User: The target is an HNH endonuclease from Janthinobacterium.

Target sequence: MKNDASTRQPASQAPARLSKGDFVTALRKQLQDEGKAGKSSVDVRAATLHTDVGVYPARGHSMPTCCTVMYEEMQPGDEILLTPSGGKGPTLLVRYKLPR

Starting nanobody: QVQLVESGGGLVQAGGSLRLSCAASGFISNITMTAWYRQAPGKQRELVAAIISNGNTIYADFVKGRFTISRGNAKNTVYLQMNSLSVEDTAVYYCATSGFTDDDDEIDYWGQGTQVTVSS

Predicted complex (target, then binder):
Amino acid sequence: MKNDASTRQPASQAPARLSKGDFVTALRKQLQDEGKAGKSSVDVRAATLHTDVGVYPARGHSMPTCCTVMYEEMQPGDEILLTPSGGKGPTLLVRYKLPR
Amino acid sequence: QVQLVESGGGLVQAGGSLRLSCAASGFISNITMTAWYRQAPGKQRELVAAIISNGNTIYADFVKGRFTISRGNAKNTVYLQMNSLSVEDTAVYYCATSGFTDDDDEIDYWGQGTQVTVSS
């Protein structure tokens, strides 16, 4: 029987992919920071938000979750500038009005 | 187990209207999004419209104001009102519902689809 004796992270500390909360936190921080900077709007692309949250340590398929969060955080006055044909994808582009 | 059942499809003349219904049975915790997709022969499935748990709605660019997604009073039903239909709208229309488990995993459920055929 083979055992990997080199190093083993505790099993309870090896998340496979990003969570909904990770994207909520990152998006809201961006919107807050841009609003404090005096911007009246900010354009957020799903690919960029996904990259900013990071995919380490796992290569999970977080793009649908990223897009769902972007849709959930929209308020009246926000605009979808580009909708991916599949509804969830890296090209999703949303203009968020500021301040929130 | 969640089951989604679409209804309301059929044959309609160009310029006409149809109303699709998506009824959910079973339990879905933490529902975030219910959407209509469509797939025509030889094409990829594409989003038509979605309604988010917070009430926000999303429409594909090709909808151009012709379709309206809404939630029924009973919350377990979502409608797609389709007006000014054209031949390009011919497809199988699918309902899908997304939610998250307690472990933050996204789960999607799909219906079997309802055929919409628009004749000129």
């Amino acid at each position: 029987m083979k055992n990997d004796a080199s190093t083993r992270q505790p099993a309870s500390q090896a998340p496979a992919r990003l969570s909904k909360g990770d994207f909520v936190t990152a998006l809201r921080k961006q919107l807050q920071d841009e609003g404090k900077a005096g911007k009246s709007s900010v354009d957020v692309r799903a690919a960029t938000l996904h990259t900013d949250v990071g995919v380490y340590p796992a290569r999970g398929h977080s793009m649908p979750t990223c897009c769902t969060v972007m849709y959930e955080e929209m308020q009246p006055g926000d605009e979808i500038l580009l909708t991916p044909s599949g509804g969830k994808g890296p090209t999703l582009l949303v203009r968020y009005k500021l301040p929130r | 187990q969640v089951q989604l059942v679409e209804s309301g499809g059929g044959l309609v003349q160009a310029g006409g209207s149809l109303r699709l219904s998506c009824a959910a049975s079973g339990f879905i915790s933490n529902i975030t999004m219910t959407a209509w997709y469509r797939q025509a022969p030889g094409k990829q499935r594409e989003l038509v419209a979605a309604i988010i748990s917070n009430g926000n709605t999303i429409y594909a660019d090709f909808v151009k104001g012709r379709f309206t997604i809404s939630r029924g009073n009973a919350k377990n039903t979502v409608y797609l009102q389709m007006n000014s239909l054209s031949v390009e709208d011919t497809a199988v229309y699918y309902c899908a519902t997304s939610g998250f488990t307690d472990d933050d995993d996204e789960i999607d459920y799909w219906g079997q689809g309802t055929q919409v055929t628009v004749s000129s």

Advisor: Every structure and binding outcome here is a prediction, with no measurement behind it.

User: What's the verdict on changing the nanobody's D to G at position 104 and D to Y at position 105?

Advisor: Favourable: predicted binding improves, and this design becomes the template. In CDR3, D104 rests against target S19, whereas G104 forms a backbone-to-backbone hydrogen bond with target K20. Y105 trades a salt bridge to target R17 for packing against R17 and S19. Glycine's flexibility and tyrosine's broad ring may fit this target loop better, though their contributions can't be separated.

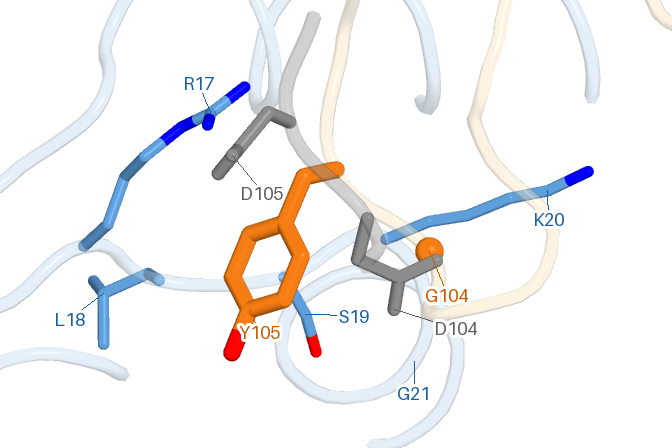
D to G at position 104 and D to Y at position 105, with old side chains gray, new ones orange and target R17 through G21 blue. Throughout, dashed lines are the polar contacts of just the one model drawn; the text goes by what most predictions agree on, which may be fewer bonds.

User: Does combining T to D at position 34, N to F at position 56, Y to D at position 105 and E to D at position 106 weaken binding?

Advisor: Yes, predicted binding falls sharply, so the template stays. Binder E106 reaches target R17, P64, T65, T68 and K88, while the shorter D106 keeps only a hydrogen bond to T65, a plausible source of the loss. D105 regains the salt bridge to target R17, F56 leans on target M74, and position 34 makes no lasting contact either way.

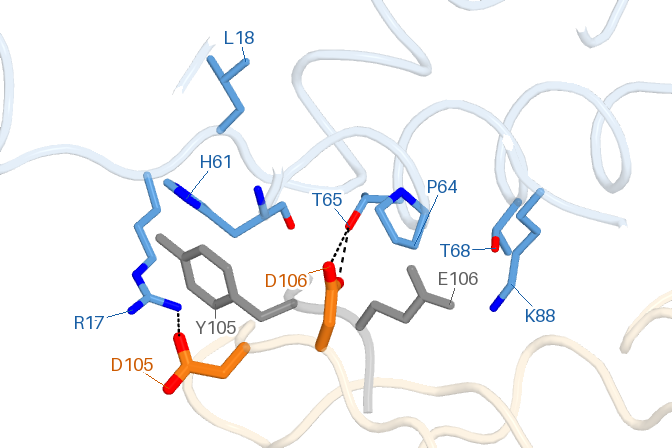
E to D at position 106 and Y to D at position 105, near target R17, T65, T68 and K88.

User: I'm considering ordering N to L at positions 54 and 56, I to Y at position 58 and F to N at position 100. Does that design bind better or worse?

Advisor: Far worse, by prediction, with no reliable placement on the target. Leucine's side chain cannot reproduce N54's hydrogen bonds to the backbone of target Y71, E72 and M74. The design also removes the F100 ring from target K20, T65 and T68, and enlarges position 58 beside target Y71, I80 and T83. Any of these could contribute.

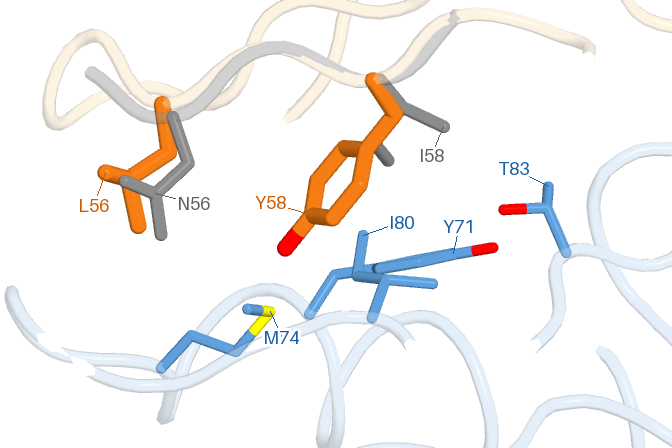
I to Y at position 58 and N to L at position 56, overlaid on the template's pose near target Y71, M74, I80 and T83.

User: Is I to F at position 52 with Y to G at position 105 worth synthesizing for tighter binding?

Advisor: No, it's expected to bind worse. F52 keeps isoleucine's contact with target Y71 and adds E72, but G105 has no side chain to cover target R17 and S19. Binder N54 also loses two backbone partners, although N56 gains one. The missing tyrosine is a reasonable suspect.

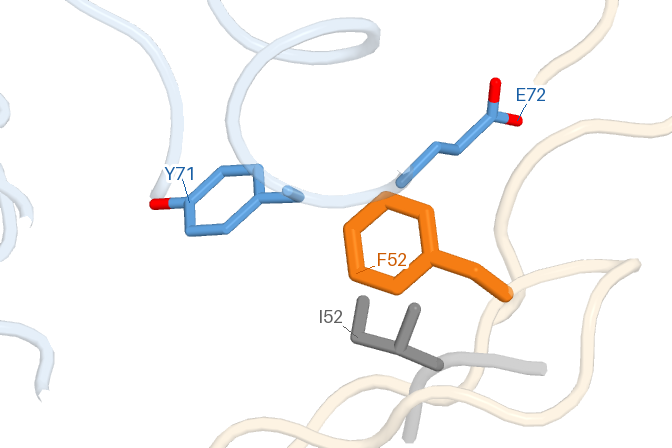
I to F at position 52, beside target Y71 and E72.

User: Would swapping the template for a design with M to D at position 33 and E to T at position 106 improve our hit?

Advisor: No, it's a large predicted setback, with no convincing bound arrangement. In the template, M33 lies against target Y71 and K88, and E106 pairs with that lysine's charge. Aspartate lacks methionine's greasy surface and threonine is short and neutral, so both may loosen the hold there.

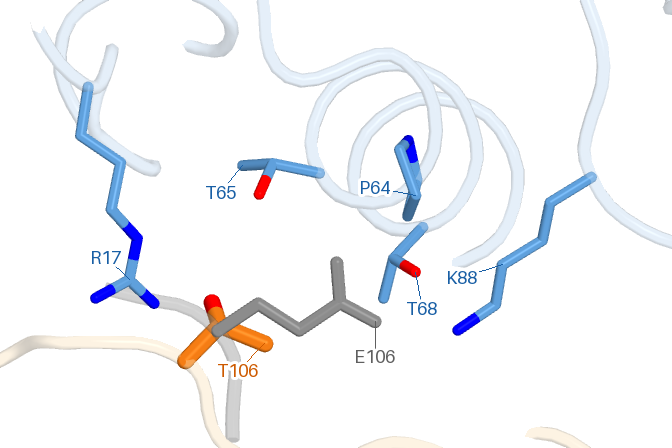
E to T at position 106, overlaid on the template's pose near target T65, T68 and K88.

User: Is T to K at position 34 with I to F at position 52 likely to make the binder stickier?

Advisor: No, it's modelled as much less sticky. F52 spreads from target Y71 onto T68 and E72, but the nanobody shifts. Binder S98 loses its hydrogen bond to target K88, and N54 loses those to target Y71 and M74. K34 makes no stable target contact, so any effect it has is probably indirect.

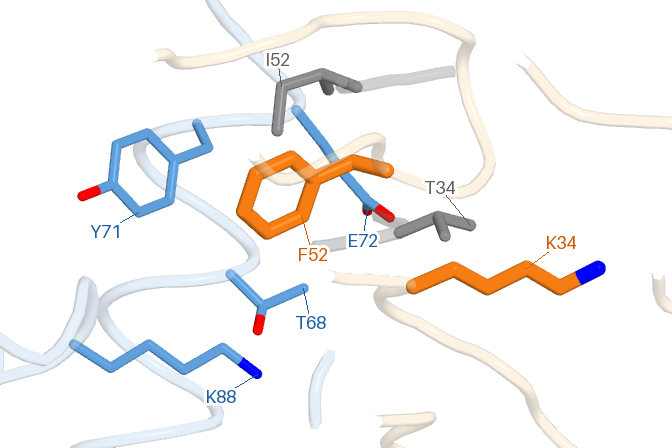
I to F at position 52 and T to K at position 34, with target T68, Y71, E72 and K88.

User: What's the verdict on G to D at position 104 with E to D at position 106?

Advisor: Unfavourable, with weaker predicted binding. D104 touches target K20 but lacks glycine's backbone hydrogen bond. D106 stays by target P64 and T65 and forms a salt bridge with R17, yet gives up T68 and K88. Preserving the charge may not be enough without glutamate's reach.

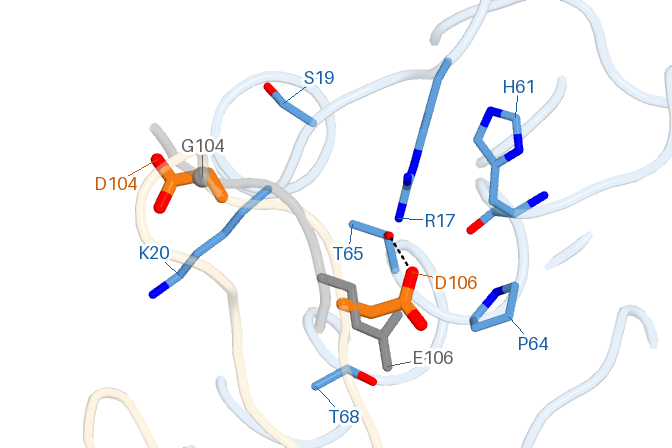
E to D at position 106 and G to D at position 104, near target R17, K20, P64 and T65.

User: Do I to F at position 52, N to T at position 56, S to G at position 98 and G to T at position 104 together weaken binding?

Advisor: Yes, greatly, according to the prediction, and the complex is too uncertain to read new contacts from. G98 lacks the hydroxyl that bonds to target K88, and branched T104 may resist the backbone shape that meets target K20. Their effects can't be separated from the CDR2 substitutions beside target Y71 and M74.

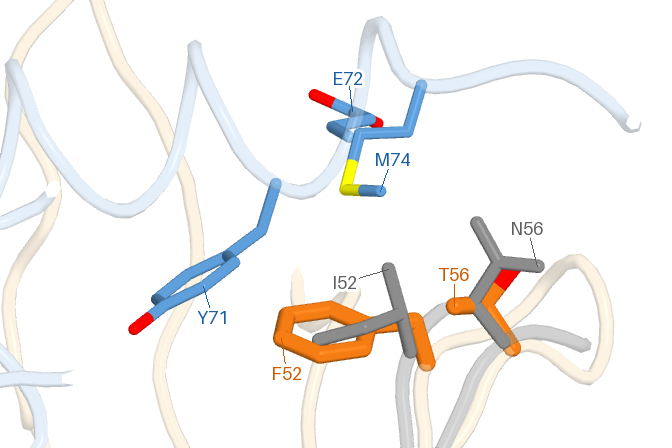
I to F at position 52 and N to T at position 56, overlaid on the template's pose near target Y71, E72 and M74.

User: Before I order T to H at position 32 with M to F at position 33, does it bind better or worse than the template?

Advisor: Worse; computed binding drops. In CDR1, T32 rests on target T68 and E72, while H32 hydrogen-bonds to target K20 and E72. F33 keeps methionine's partners, target Y71 and K88. Binder E106 loses its bond to the backbone of target T65, but other hydrogen bonds appear, so the contacts don't readily explain the decline.

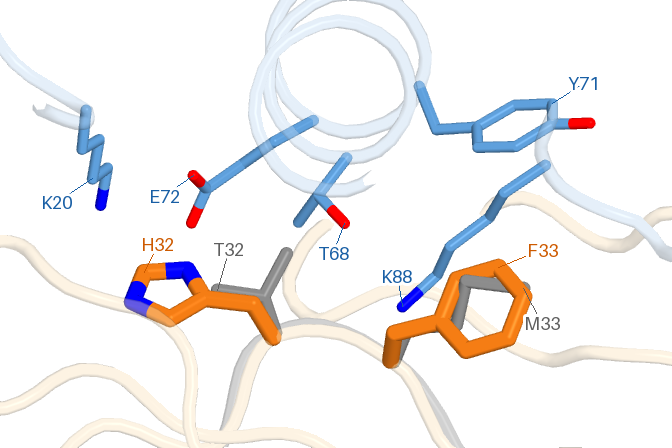
T to H at position 32 and M to F at position 33, near target K20, Y71, E72 and K88.

User: For tighter binding, is M to Y at position 33 with S to Y at position 98 worth making?

Advisor: No, it's predicted to bind far worse, without a dependable docking position. Binder M33 and S98 both meet target K88, one through packing and the other through a hydrogen bond. Two bulky rings may overcrowd the space around that lysine.

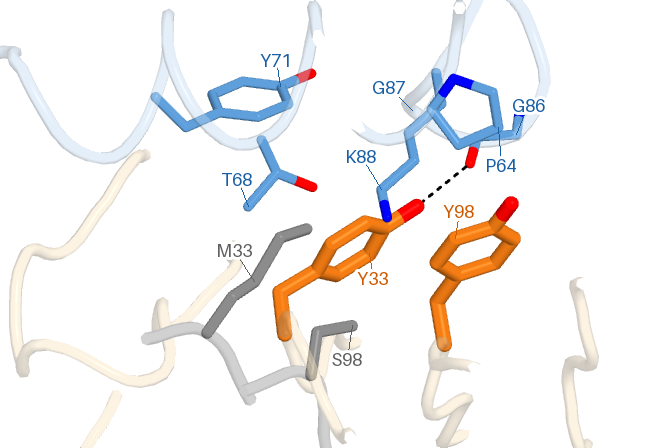
M to Y at position 33 and S to Y at position 98, with target T68, Y71 and K88.

User: Would our hit improve with T to M at position 34, I to F at position 52, N to V at position 56 and T to D at position 101?

Advisor: Yes, it's a predicted improvement, and all four substitutions enter the template. F52 adds target T68 to its Y71 contact, and V56 settles against target M74, which N56 only grazes. Binder S53 gains a hydrogen bond to target E72, while framework L47 exchanges target S85 and G87 for G86. Positions 34 and 101 have no steady partners before or after. Better hydrophobic packing may help, but F52 also appears in losing designs and can't take the credit alone.

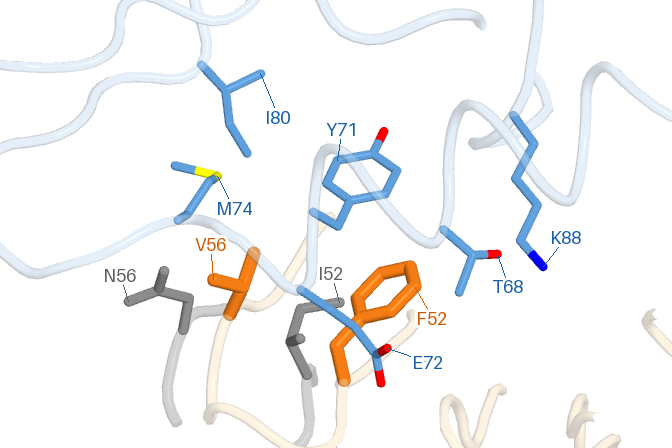
I to F at position 52 and N to V at position 56, near target T68, Y71 and M74.

User: Are T to F at position 32 and S to M at position 98 likely to make it stickier?

Advisor: No, expect it to be much less sticky. Both larger side chains press against target T68 and Y71, but the binder moves, and M98 merely touches target K88 where serine makes a hydrogen bond. Binder M33 loses that lysine, although D108 gains a salt bridge to it. The extra bulk seems to disturb the fit.

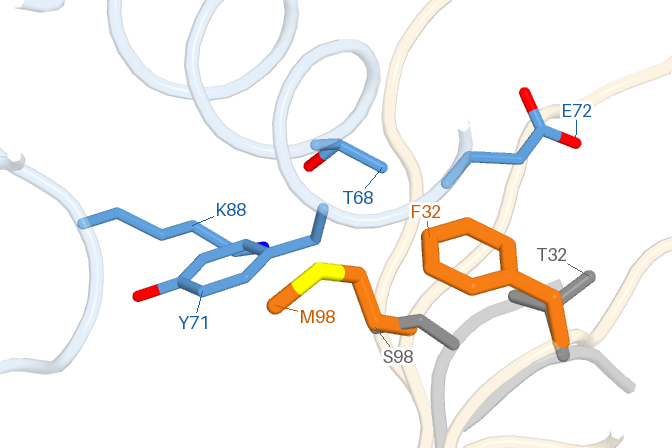
T to F at position 32 and S to M at position 98, with the template overlaid on the new pose near target T68, Y71, E72 and K88.

User: What's the verdict on S to E at position 53 with G to R at position 104?

Advisor: Strongly unfavourable: predicted binding is much weaker, and no trustworthy complex emerges. E53 replaces a hydrogen bond donor to target E72 with a like charge. R104 puts a long, positive side chain where glycine bonds to target K20. Repulsion is plausible at both sites.

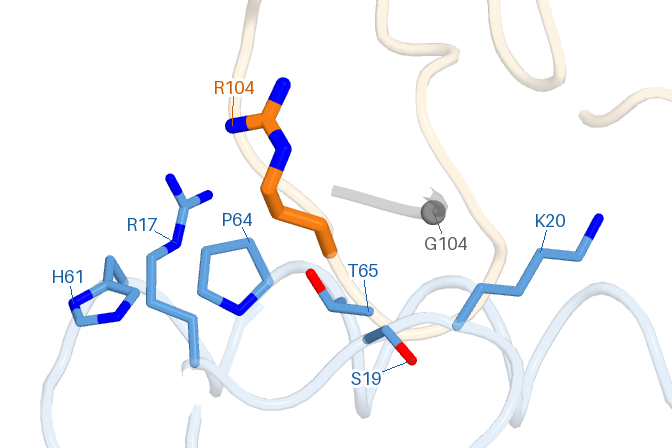
G to R at position 104, overlaid on the template's pose near target R17, S19 and K20.

User: Does binding weaken with N to I at position 54, I to R at position 58, F to E at position 100 and E to L at position 106?

Advisor: Yes, severely in the prediction, which leaves the binder's placement unresolved. The polar side chains that bond to the target backbone around E72 and to target K88 become hydrophobic. Meanwhile, the hydrophobic ones lying on target Y71 and T68 become charged. Each swap probably mismatches its surroundings, though none is isolated.

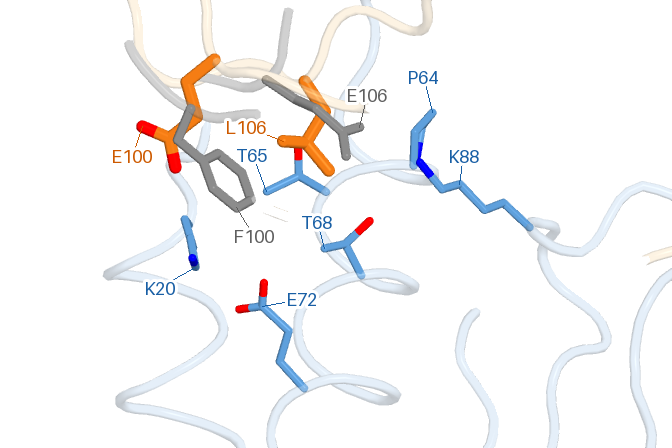
E to L at position 106 and F to E at position 100, with target K20, T65, T68 and K88.

User: I could order F to Y at position 52, S to R at position 53, G to L at position 104 and Y to T at position 105. Is that better or worse?

Advisor: Much worse; modelled binding plunges, and the new contacts are uncertain. The template's Y105 covers target R17, L18 and S19, a span threonine is unlikely to match. Larger residues at 53 and 104 may disrupt the hydrogen bonds to target E72 and K20. The effect of Y52's hydroxyl near target Y71 is unclear.

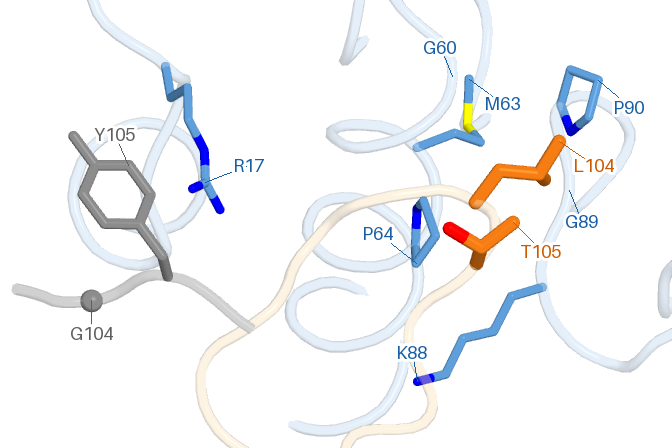
Y to T at position 105 and G to L at position 104, overlaid on the template's pose with target R17, P64 and K88.

User: Is I to T at position 28 with T to S at position 32 worth synthesizing?

Advisor: Yes, predicted binding improves, and this becomes the template. T32 only rests against target E72, whereas S32 hydrogen-bonds to it, perhaps because the unbranched serine orients its hydroxyl more freely. Binder F52 loses its contact with target T68. Neither residue at position 28 holds the target, but an indirect contribution remains possible.

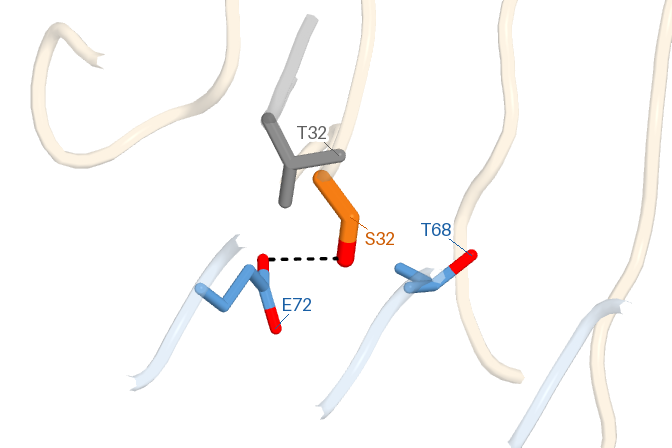
T to S at position 32, beside target T68 and E72.

User: Would switching to S to V at position 32 with G to D at position 104 improve our hit?

Advisor: No, it's a major computed setback, with no credible binding pose. Valine has no hydroxyl to offer target E72, and aspartate may again disfavour the backbone bond that G104 makes with target K20.

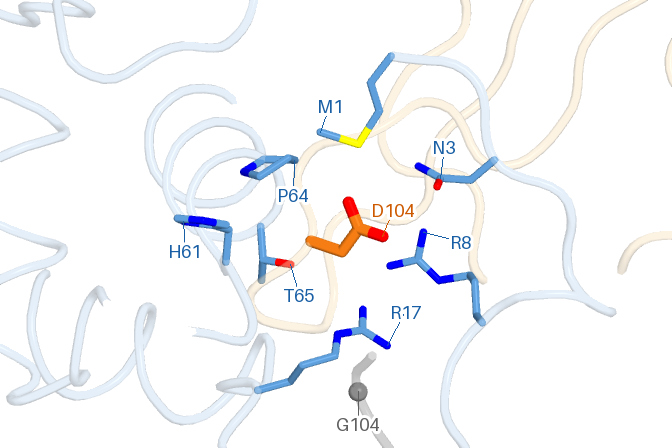
G to D at position 104, overlaid on the template's pose with target R17, H61, P64 and T65.

User: Is S to V at position 32 with Y to D at position 105 likely to be stickier?

Advisor: No, it's predicted to be less sticky. V32 touches target E72 without serine's hydrogen bond, and binder S53 loses its bond there too. D105 forms a salt bridge with target R17 but leaves L18 and S19, suggesting that the charge pair doesn't repay these losses.

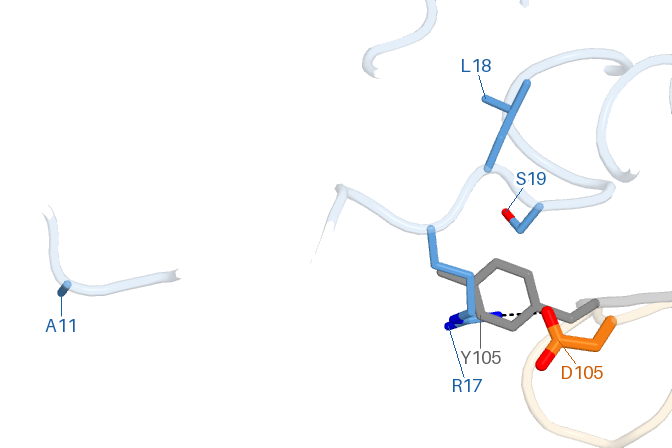
Y to D at position 105, near target R17, L18 and S19.

User: Which design comes out best overall?

Advisor: The one carrying T28, S32, M34, F52, V56, D101, G104 and Y105. It's predicted to bind far better than the starting nanobody, with a confidently modelled interface.

Final sequence: QVQLVESGGGLVQAGGSLRLSCAASGFTSNISMMAWYRQAPGKQRELVAAIFSNGVTIYADFVKGRFTISRGNAKNTVYLQMNSLSVEDTAVYYCATSGFDDDGYEIDYWGQGTQVTVSS

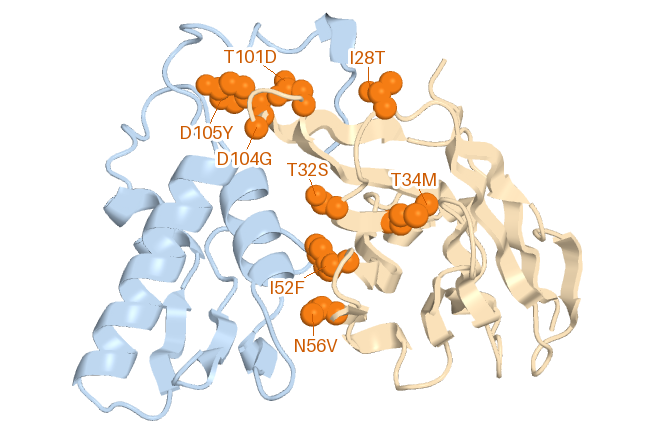
The final complex, with the target pale blue, the binder pale orange and side chains that differ from the start as orange spheres.

User: What does this target want from a binder?

Advisor: Around target Y71, E72 and M74, the predictions favor small hydrogen bond donors at binder S32, S53 and N54, next to hydrophobic F52, V56 and I58. Target K88 appears best held by the binder's flexible M33, small polar S98 and long acidic E106, which also bonds to target T65 and T68. Along target R17 to K20, they favor glycine at binder position 104 and aromatic rings at 100 and 105.

Because the substitutions come in groups, these preferences are inferences. The predictions argue against shortening or neutralizing binder E106, replacing G104, making N54 hydrophobic, or adding bulk at positions 32, 33, 53 and 98, even where a larger side chain offers extra contacts.